# Fitting a nanobody to a HicB-like antitoxin

The surface this nanobody covers runs from a set of strands and their adjoining loops across to a helical face, mixing aromatic, aliphatic, polar and acidic side chains. It belongs to the target, a protein containing a HicB-like antitoxin domain.

Target sequence: MKKLLIEVVLEKDRDGYFAYCPTLQGCYTQGKTYEAAIVAIKDAIRLHLDDRRATHQALPAPESISVTTLELAV

Starting nanobody sequence: DVQLVESGGGLVQAGGSLRLSCAASGFTFSDYPMYWGRQAPGKGREWVSFIITGGTRTAYASSVKGRFTISRDNAKNTLYLQMNNLKPEDTALYYCAKNNGDETPGGFSWGQGTQVTVSS

Predicted structure:
């Protein structure tokens, strides 16, 4: 299997973990646990990648990805 | 067996509205986030909308945001898509889906779809 770097975001709320992939529009899911959300978003990503290959759309291929969170007073 | 049965499609004039339903059975509907997707003739699949288990968070494709509203009734095991201000480019087979998560088989389970045709 070829490897691809792709970022995912997980947001915990009372309903569990909402997960999405910012690079792929429409790539959302949810899991009751962190691990379940990871499994689910991987499956969603594979589906979106398959659709993009079928329509000959390019994917970004970064050498690395960095993500951080900031706490701001509002 | 997982079954997802869509209904509510039909022929409608541009500017009109339709409400699609997806009746779910064979799994605990309230435990799964749900999706609407569509496929126009000769085109790839397009994800339309998403809703989490409790219904408090939704997401939409940019092409439908502001016009379509996803909702669910967990007591009736039913997923809905309210489609307003329909356009000819909304013409497609609309299907609901669930992400199987860590269950086997993985990936997505799909309904057979309901046809929406928007005339100009």
């Amino acid at each position: 299997m070829k490897k691809l770097l792709i970022e995912v975001v997980l947001e915990k709320d009372r309903d569990g973990y909402f997960a999405y992939c910012p690079t792929l529009q429409g790539c959302y899911t949810q899991g009751k646990t962190y691990e379940a959300a990871i499994v689910a978003i991987k499956d969603a990503i594979r589906l979106h990648l398959d659709d993009r290959r079928a329509t000959h759309q390019a994917l970004p291929a970064p050498e690395s990805i960095s993500v951080t969170t900031l706490e701001l007073a509002v | 067996d997982v079954q997802l049965v869509e209904s509510g499609g039909g022929l409608v004039q541009a500017g009109g509205s339709l409400r699609l339903s997806c009746a779910a059975s064979g799994f605990t509907f309230s435990d799964y986030p749900m999706y609407w997707g569509r496929q126009a003739p000769g085109k790839g699949r397009e994800w339309v909308s998403f809703i989490i288990t409790g219904g408090t968070r939704t997401a939409y494709a940019s092409s439908v945001k502001g016009r379509f509203t996803i909702s669910r009734d967990n007591a009736k095991n039913t997923l809905y898509l309210q489609m307003n201000n329909l356009k000819p480019e909304d013409t497609a087979l609309y299907y609901c889906a669930k992400n199987n998560g860590d269950e086997t088989p993985g990936g997505f389970s799909w309904g057979q779809g309901t046809q929406v045709t928007v005339s100009s």

Nothing here was measured: structures and outcomes alike are computed predictions. Residues are numbered sequentially along each chain, without an antibody numbering scheme. All mutations are in the binder, and each round is compared with the working design, the best variant up to that point.

## Round 1: N99Q

Problem: Would the N99Q variant bind the target better or worse than the starting design?

Solution: Better, by prediction, so it becomes the working design. The starting nanobody cannot be placed reliably on the target. With glutamine, this CDR3 position hydrogen-bonds to target T29 and the backbone of A40, and rests against A40. Glutamine carries asparagine's amide one carbon farther out, which plausibly brings these partners within reach.

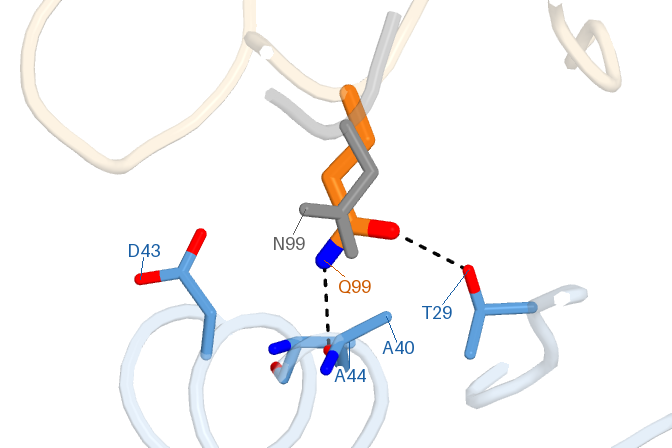
N99Q beside target T29, A40, D43 and A44, with the old side chain gray, the new one orange and target residues blue. In every panel, a dashed line is a polar contact in that particular model; a bond that most other predictions lack is treated as absent in the text.

## Round 2: T56H/F108W

Problem: How does binding shift, if at all, with T56H/F108W?

Solution: Predicted binding shifts upward, and both mutations are kept. In CDR2, H56 retains threonine's hydrogen bond to target D15 and also packs against it. In CDR3, W108 covers target A44 and L47 as phenylalanine did, while adding a hydrogen bond to D43. Binder Q99 stops packing against target A40. Tryptophan's ring NH seems suited to a hydrophobic patch with an acidic edge, though either mutation could supply the gain.

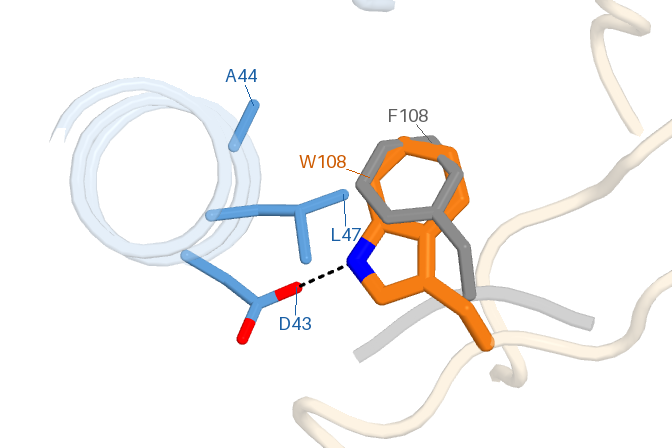
F108W beside target D43, A44 and L47.

## Round 3: H56L/R57K

Problem: Will H56L/R57K let the binder engage the target more strongly?

Solution: No, less strongly in the model, so the working design stands. In CDR2, K57 preserves arginine's salt bridge to target E11 and its contact with F18. Leucine at 56 cannot replace histidine's hydrogen bond and only grazes target D15. That loss is a plausible cause, but the lysine may contribute too.

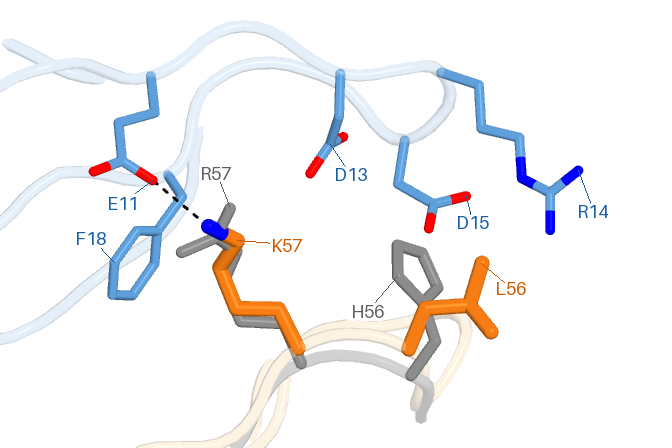
H56L/R57K beside target E11, D13, R14, D15 and F18.

## Round 4: F50W

Problem: What's the verdict on F50W?

Solution: Unfavourable, with far weaker predicted binding, so F50 stays. Either ring at this CDR2 position lies against target F18, Y28 and T29, so the contacts alone don't explain the drop. The larger indole may fit the space poorly.

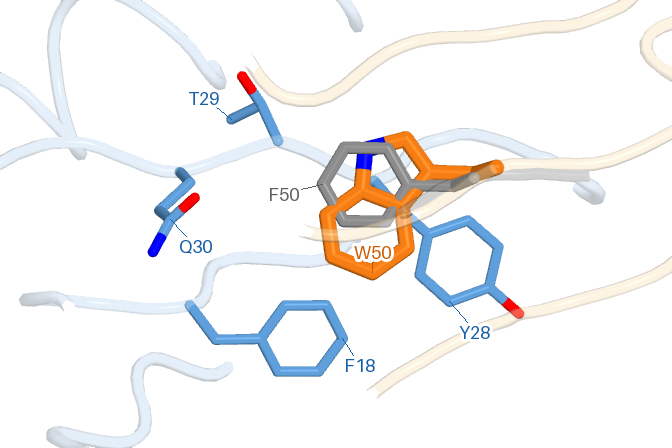
F50W beside target F18, Y28, T29 and Q30.

## Round 5: I52H

Problem: Would I52H bind better or worse than the working design?

Solution: Worse, as computed, and I52 remains. Histidine keeps this CDR2 position's contact with target Q30 and adds a hydrogen bond to D15, but binder H56 no longer packs against that aspartate. The new bond may not make up for losing isoleucine's compact, branched shape.

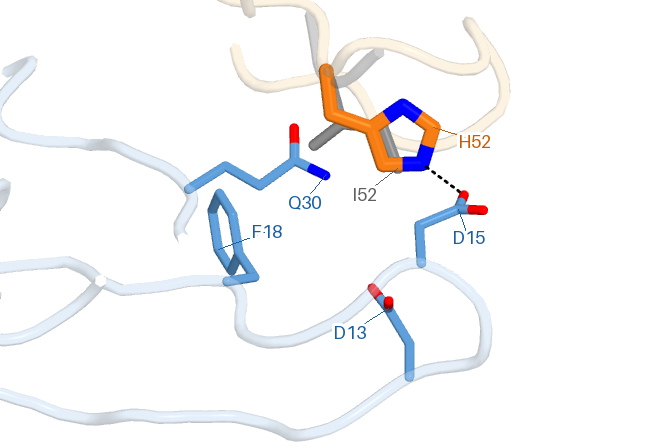
I52H beside target D13, D15, F18 and Q30.

## Round 6: T53D/H56S

Problem: Does binding shift with T53D/H56S?

Solution: It doesn't shift appreciably in the prediction, and neither mutation is adopted. In CDR2, D53 keeps the backbone hydrogen bond to target Q30 and trades threonine's packing for a second bond to it. Binder S56 still hydrogen-bonds to target D15, without histidine's packing. Both changes may be tolerated, or their effects may cancel.

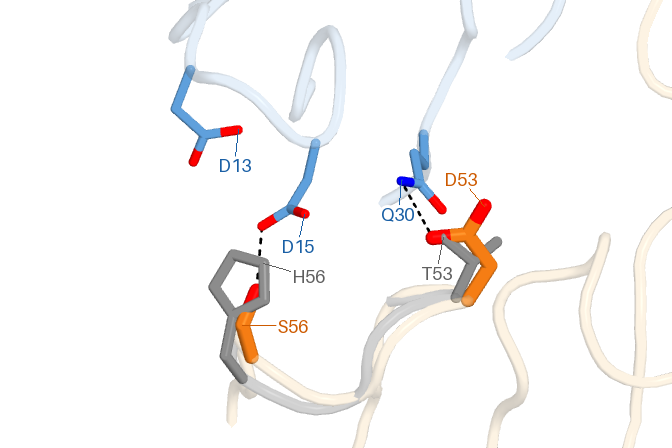
T53D/H56S beside target D13, D15 and Q30.

## Round 7: Y35R/W108F

Problem: Will Y35R/W108F make the binder hold the target more strongly?

Solution: No, far less strongly by prediction, and the pair is dropped. In CDR1, R35 keeps the hydrogen bond to the backbone of target Y28, but loses tyrosine's packing there and its bond to T29. Binder F108 touches target D43 and A44, giving up the D43 hydrogen bond and the L47 contact. Binder I52 gains contact with target F18. With losses at both strand and helix, the blame cannot be divided.

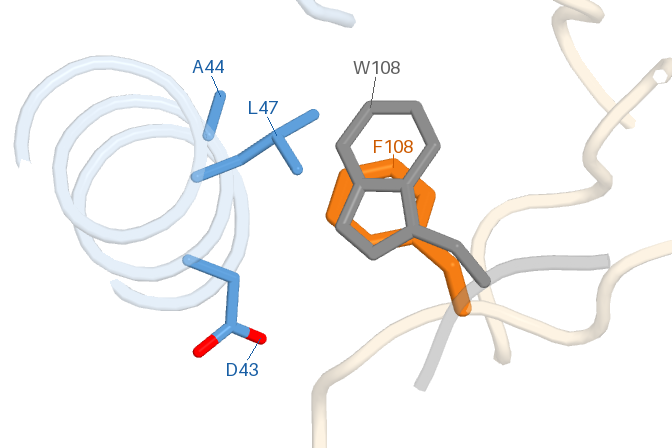
W108F beside target D43, A44 and L47.

## Round 8: F50N/A59L

Problem: What's the verdict on F50N/A59L?

Solution: Unfavourable: modelled binding is far weaker, and both are discarded. In the working design's CDR2, F50 meets target F18, Y28 and T29, while A59 touches target Y28. The variant has no dependable placement. A small polar amide probably substitutes poorly for a ring among aromatics, although leucine's bulk could also matter.

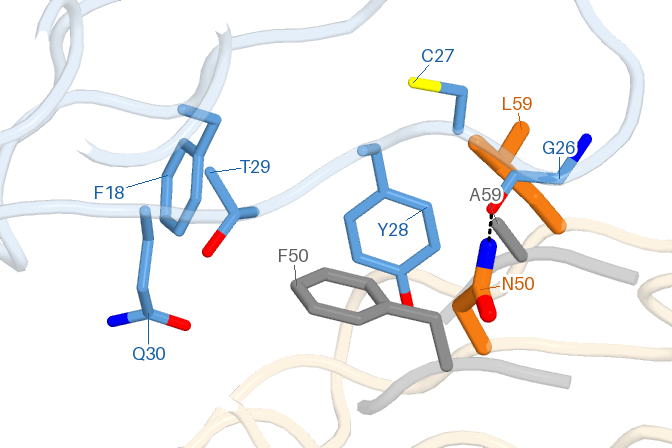
F50N/A59L beside target F18, G26, C27, Y28, T29 and Q30.

## Round 9: P33H/W108I

Problem: Would P33H/W108I bind better or worse than the working design?

Solution: Far worse, the model predicts, so neither is kept. Beforehand, P33 in CDR1 rests on target Q30, and binder W108 engages target D43, A44 and L47. The variant's position is too uncertain to assign contacts. Histidine lacks proline's backbone restraint, and isoleucine lacks tryptophan's broad ring and NH; either difference could hurt.

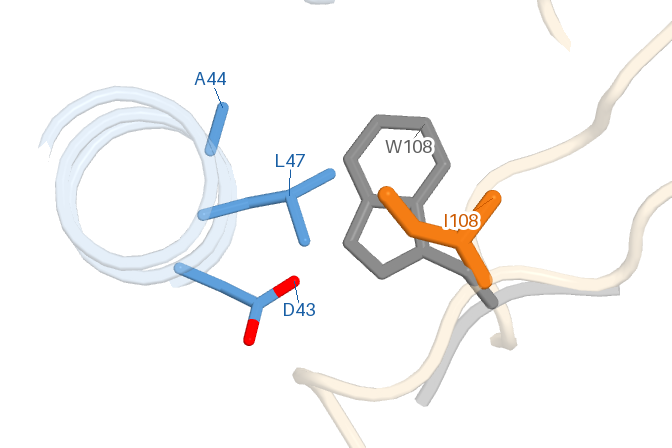
W108I laid onto the earlier design's pose, beside target D43, A44 and L47.

## Round 10: R57T

Problem: Which way, if any, does R57T shift binding?

Solution: Predicted binding shifts sharply downward, and R57 is retained. Threonine still touches target F18, but it is short and uncharged, and the salt bridge to target E11 disappears. As the only mutation here, it suggests that the charge pair matters considerably.

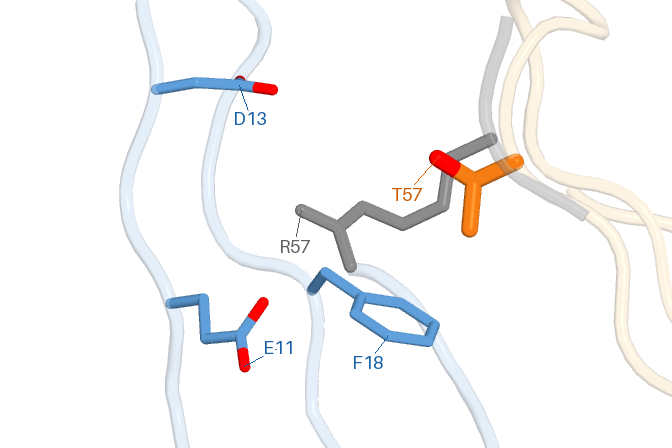
R57T beside target E11, D13 and F18.

## Round 11: Q99Y

Problem: Will Q99Y let the binder engage more strongly?

Solution: No, far less strongly as modelled, so Q99 stays. In the working design, glutamine hydrogen-bonds to target T29, D43 and the A40 backbone. Tyrosine leans on A40 and D43 but bonds only to D43, and binder W108 loses its own bond to that aspartate. A bulky ring apparently cannot reproduce the amide's network.

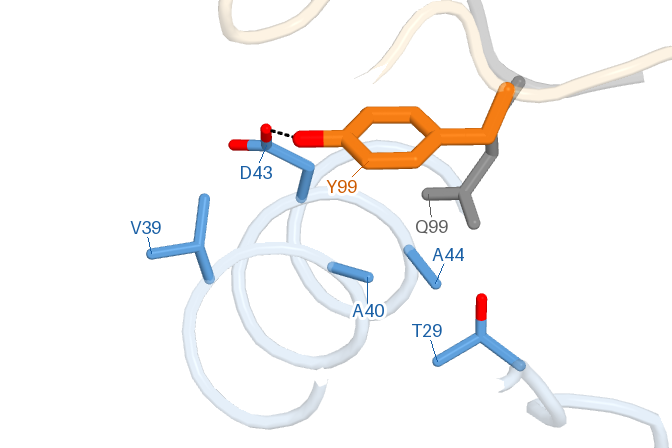
Q99Y beside target T29, V39, A40, D43 and A44.

## Round 12: I52L

Problem: What's the verdict on I52L?

Solution: Unfavourable, with much weaker binding expected, so isoleucine remains. Leucine keeps the contact with target Q30 and adds F18. Elsewhere, binder Y35 loses its hydrogen bond to target T29, and binder framework residue W47 loses contact with target G26. Moving the side chain's branch point may subtly change how the whole nanobody sits.

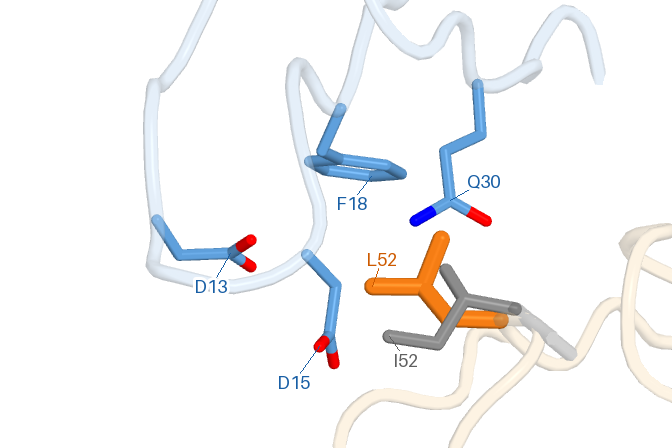
I52L beside target D13, D15, F18 and Q30.

## Round 13: Q99N

Problem: Would Q99N bind better or worse than the working design?

Solution: Worse in the prediction, and glutamine is kept. Asparagine only brushes target A40 and D43, making none of glutamine's hydrogen bonds. Binder W108 also loses its bond to target D43, while binder I52 picks up target F18. As in round 1, the shorter amide seems to lack the reach.

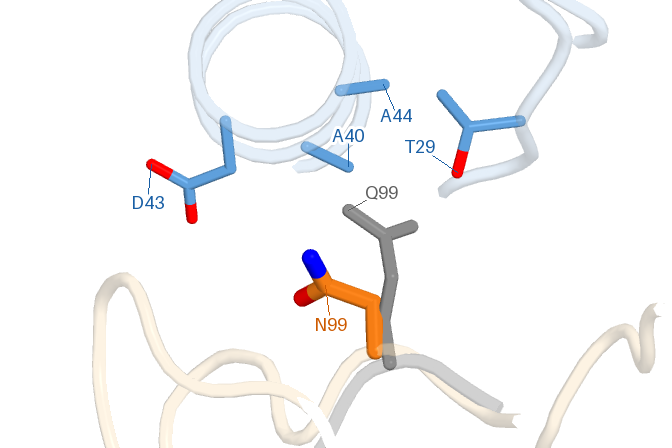
Q99N beside target T29, A40, D43 and A44.

## Round 14: Y35M/F50Y

Problem: How does binding shift, if at all, with Y35M/F50Y?

Solution: Computed binding falls steeply, and the pair is set aside. Binder Y35 and F50 both engage target Y28 and T29 in the working design, whereas the variant yields no trustworthy complex. Methionine removes a ring and a hydrogen-bonding hydroxyl, while tyrosine at 50 adds a hydroxyl that may lack room or a partner. Their effects cannot be separated.

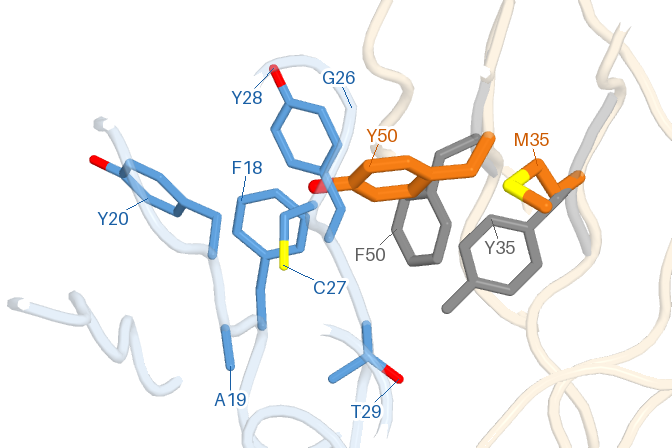
Y35M/F50Y laid onto the earlier design's pose, beside target F18, Y28, T29 and nearby residues.

## Round 15: P33L/F50L

Problem: Will P33L/F50L strengthen the binder's hold?

Solution: No, the predicted hold is far weaker, and the working design is unchanged. The model cannot settle on a binding arrangement, so the fate of proline's contact with target Q30, and phenylalanine's with F18, Y28 and T29, is unknown. Both replacements are nonpolar, suggesting that hydrophobicity alone is insufficient at one or both positions.

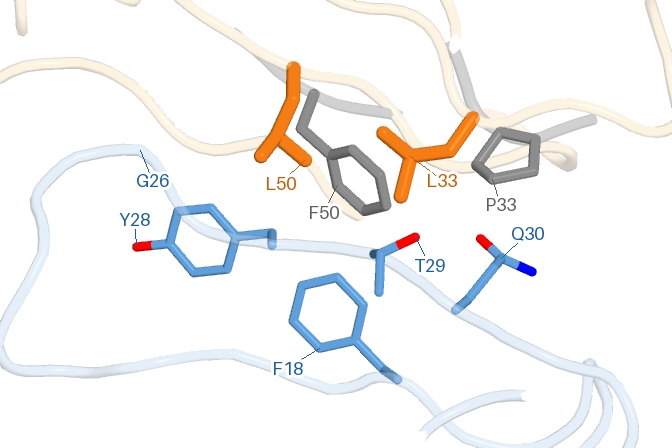
P33L/F50L beside target F18, G26, Y28, T29 and Q30.

## Round 16: P33T/R57Y

Problem: What's the verdict on P33T/R57Y?

Solution: Unfavourable, with far weaker computed binding, so neither carries forward. No reliable placement emerges. Tyrosine cannot supply arginine's salt bridge to target E11, which fits round 10, but replacing the proline against target Q30 may add to the damage.

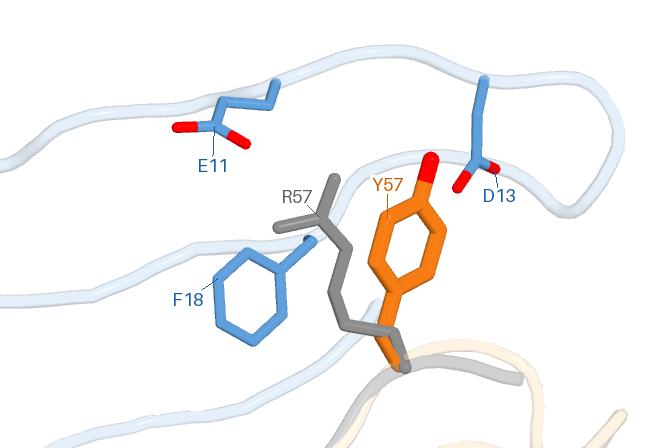
R57Y laid onto the earlier design's pose, beside target E11, D13 and F18.

## Round 17: G54S/A59V

Problem: Would G54S/A59V bind better or worse than the working design?

Solution: Better, by prediction, and both CDR2 mutations are kept. G54 has no consistent target contact, whereas serine hydrogen-bonds to target D15; binder H56 stops packing there. Valine keeps alanine's contact with target Y28 and extends to F18. Each modest enlargement may fill available space, but neither can be credited alone.

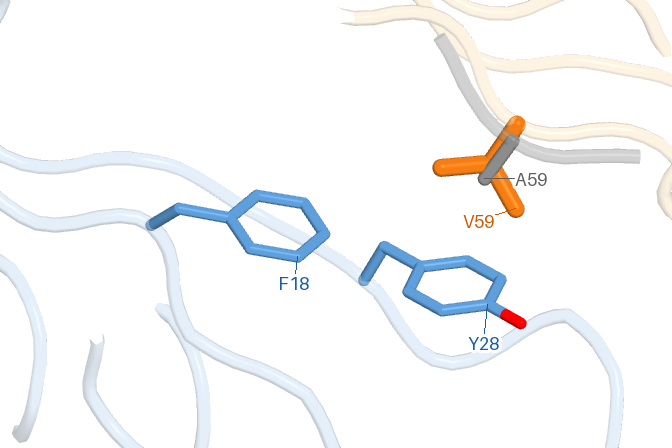
A59V beside target F18 and Y28.

## What this target wants from a binder

The best design overall is N99Q/T56H/F108W/G54S/A59V. It is predicted to bind far better than the start, with moderate confidence in the modelled interface.

Final sequence: DVQLVESGGGLVQAGGSLRLSCAASGFTFSDYPMYWGRQAPGKGREWVSFIITSGHRTVYASSVKGRFTISRDNAKNTLYLQMNNLKPEDTALYYCAKQNGDETPGGWSWGQGTQVTVSS

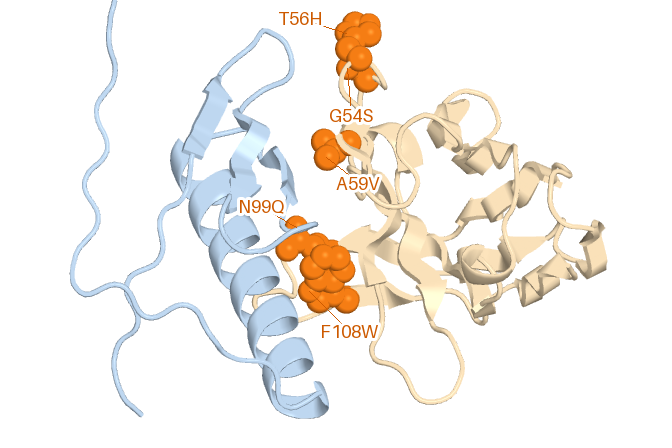
The whole final complex, with the target pale blue, the binder pale orange and side chains that differ from the start as orange spheres.

On the target's strands, around F18, Y28, T29 and Q30, the predictions favor closely matched shapes: phenylalanine at binder position 50 and isoleucine at 52. Binder Y35, P33 and V59 also pack here, although their evidence comes only from paired mutations.

At the acidic edge, they favor a long, positive side chain at binder position 57, where arginine pairs with target E11 and D13 in the final model. A small hydrogen-bond donor at 54 appears to suit target D15, and binder positions 53 and 56 seem to allow some polar alternatives.

Along the helix, they favor glutamine at binder position 99, linking target T29 to A40 and D43. Tryptophan at 108, also tested only in pairs, bonds to target D43 while covering A44 and L47. The framework extends this contact: binder R45 pairs with target D51, binder W47 meets target G26, L47 and H48, and binder W110 touches target L47.

The predictions argue against removing the charge at 57, enlarging the ring at 50, reshaping 52, or making 99 shorter or aromatic. Even a conservative swap that adds a contact can lower predicted affinity, so each mutation is best judged across the whole interface.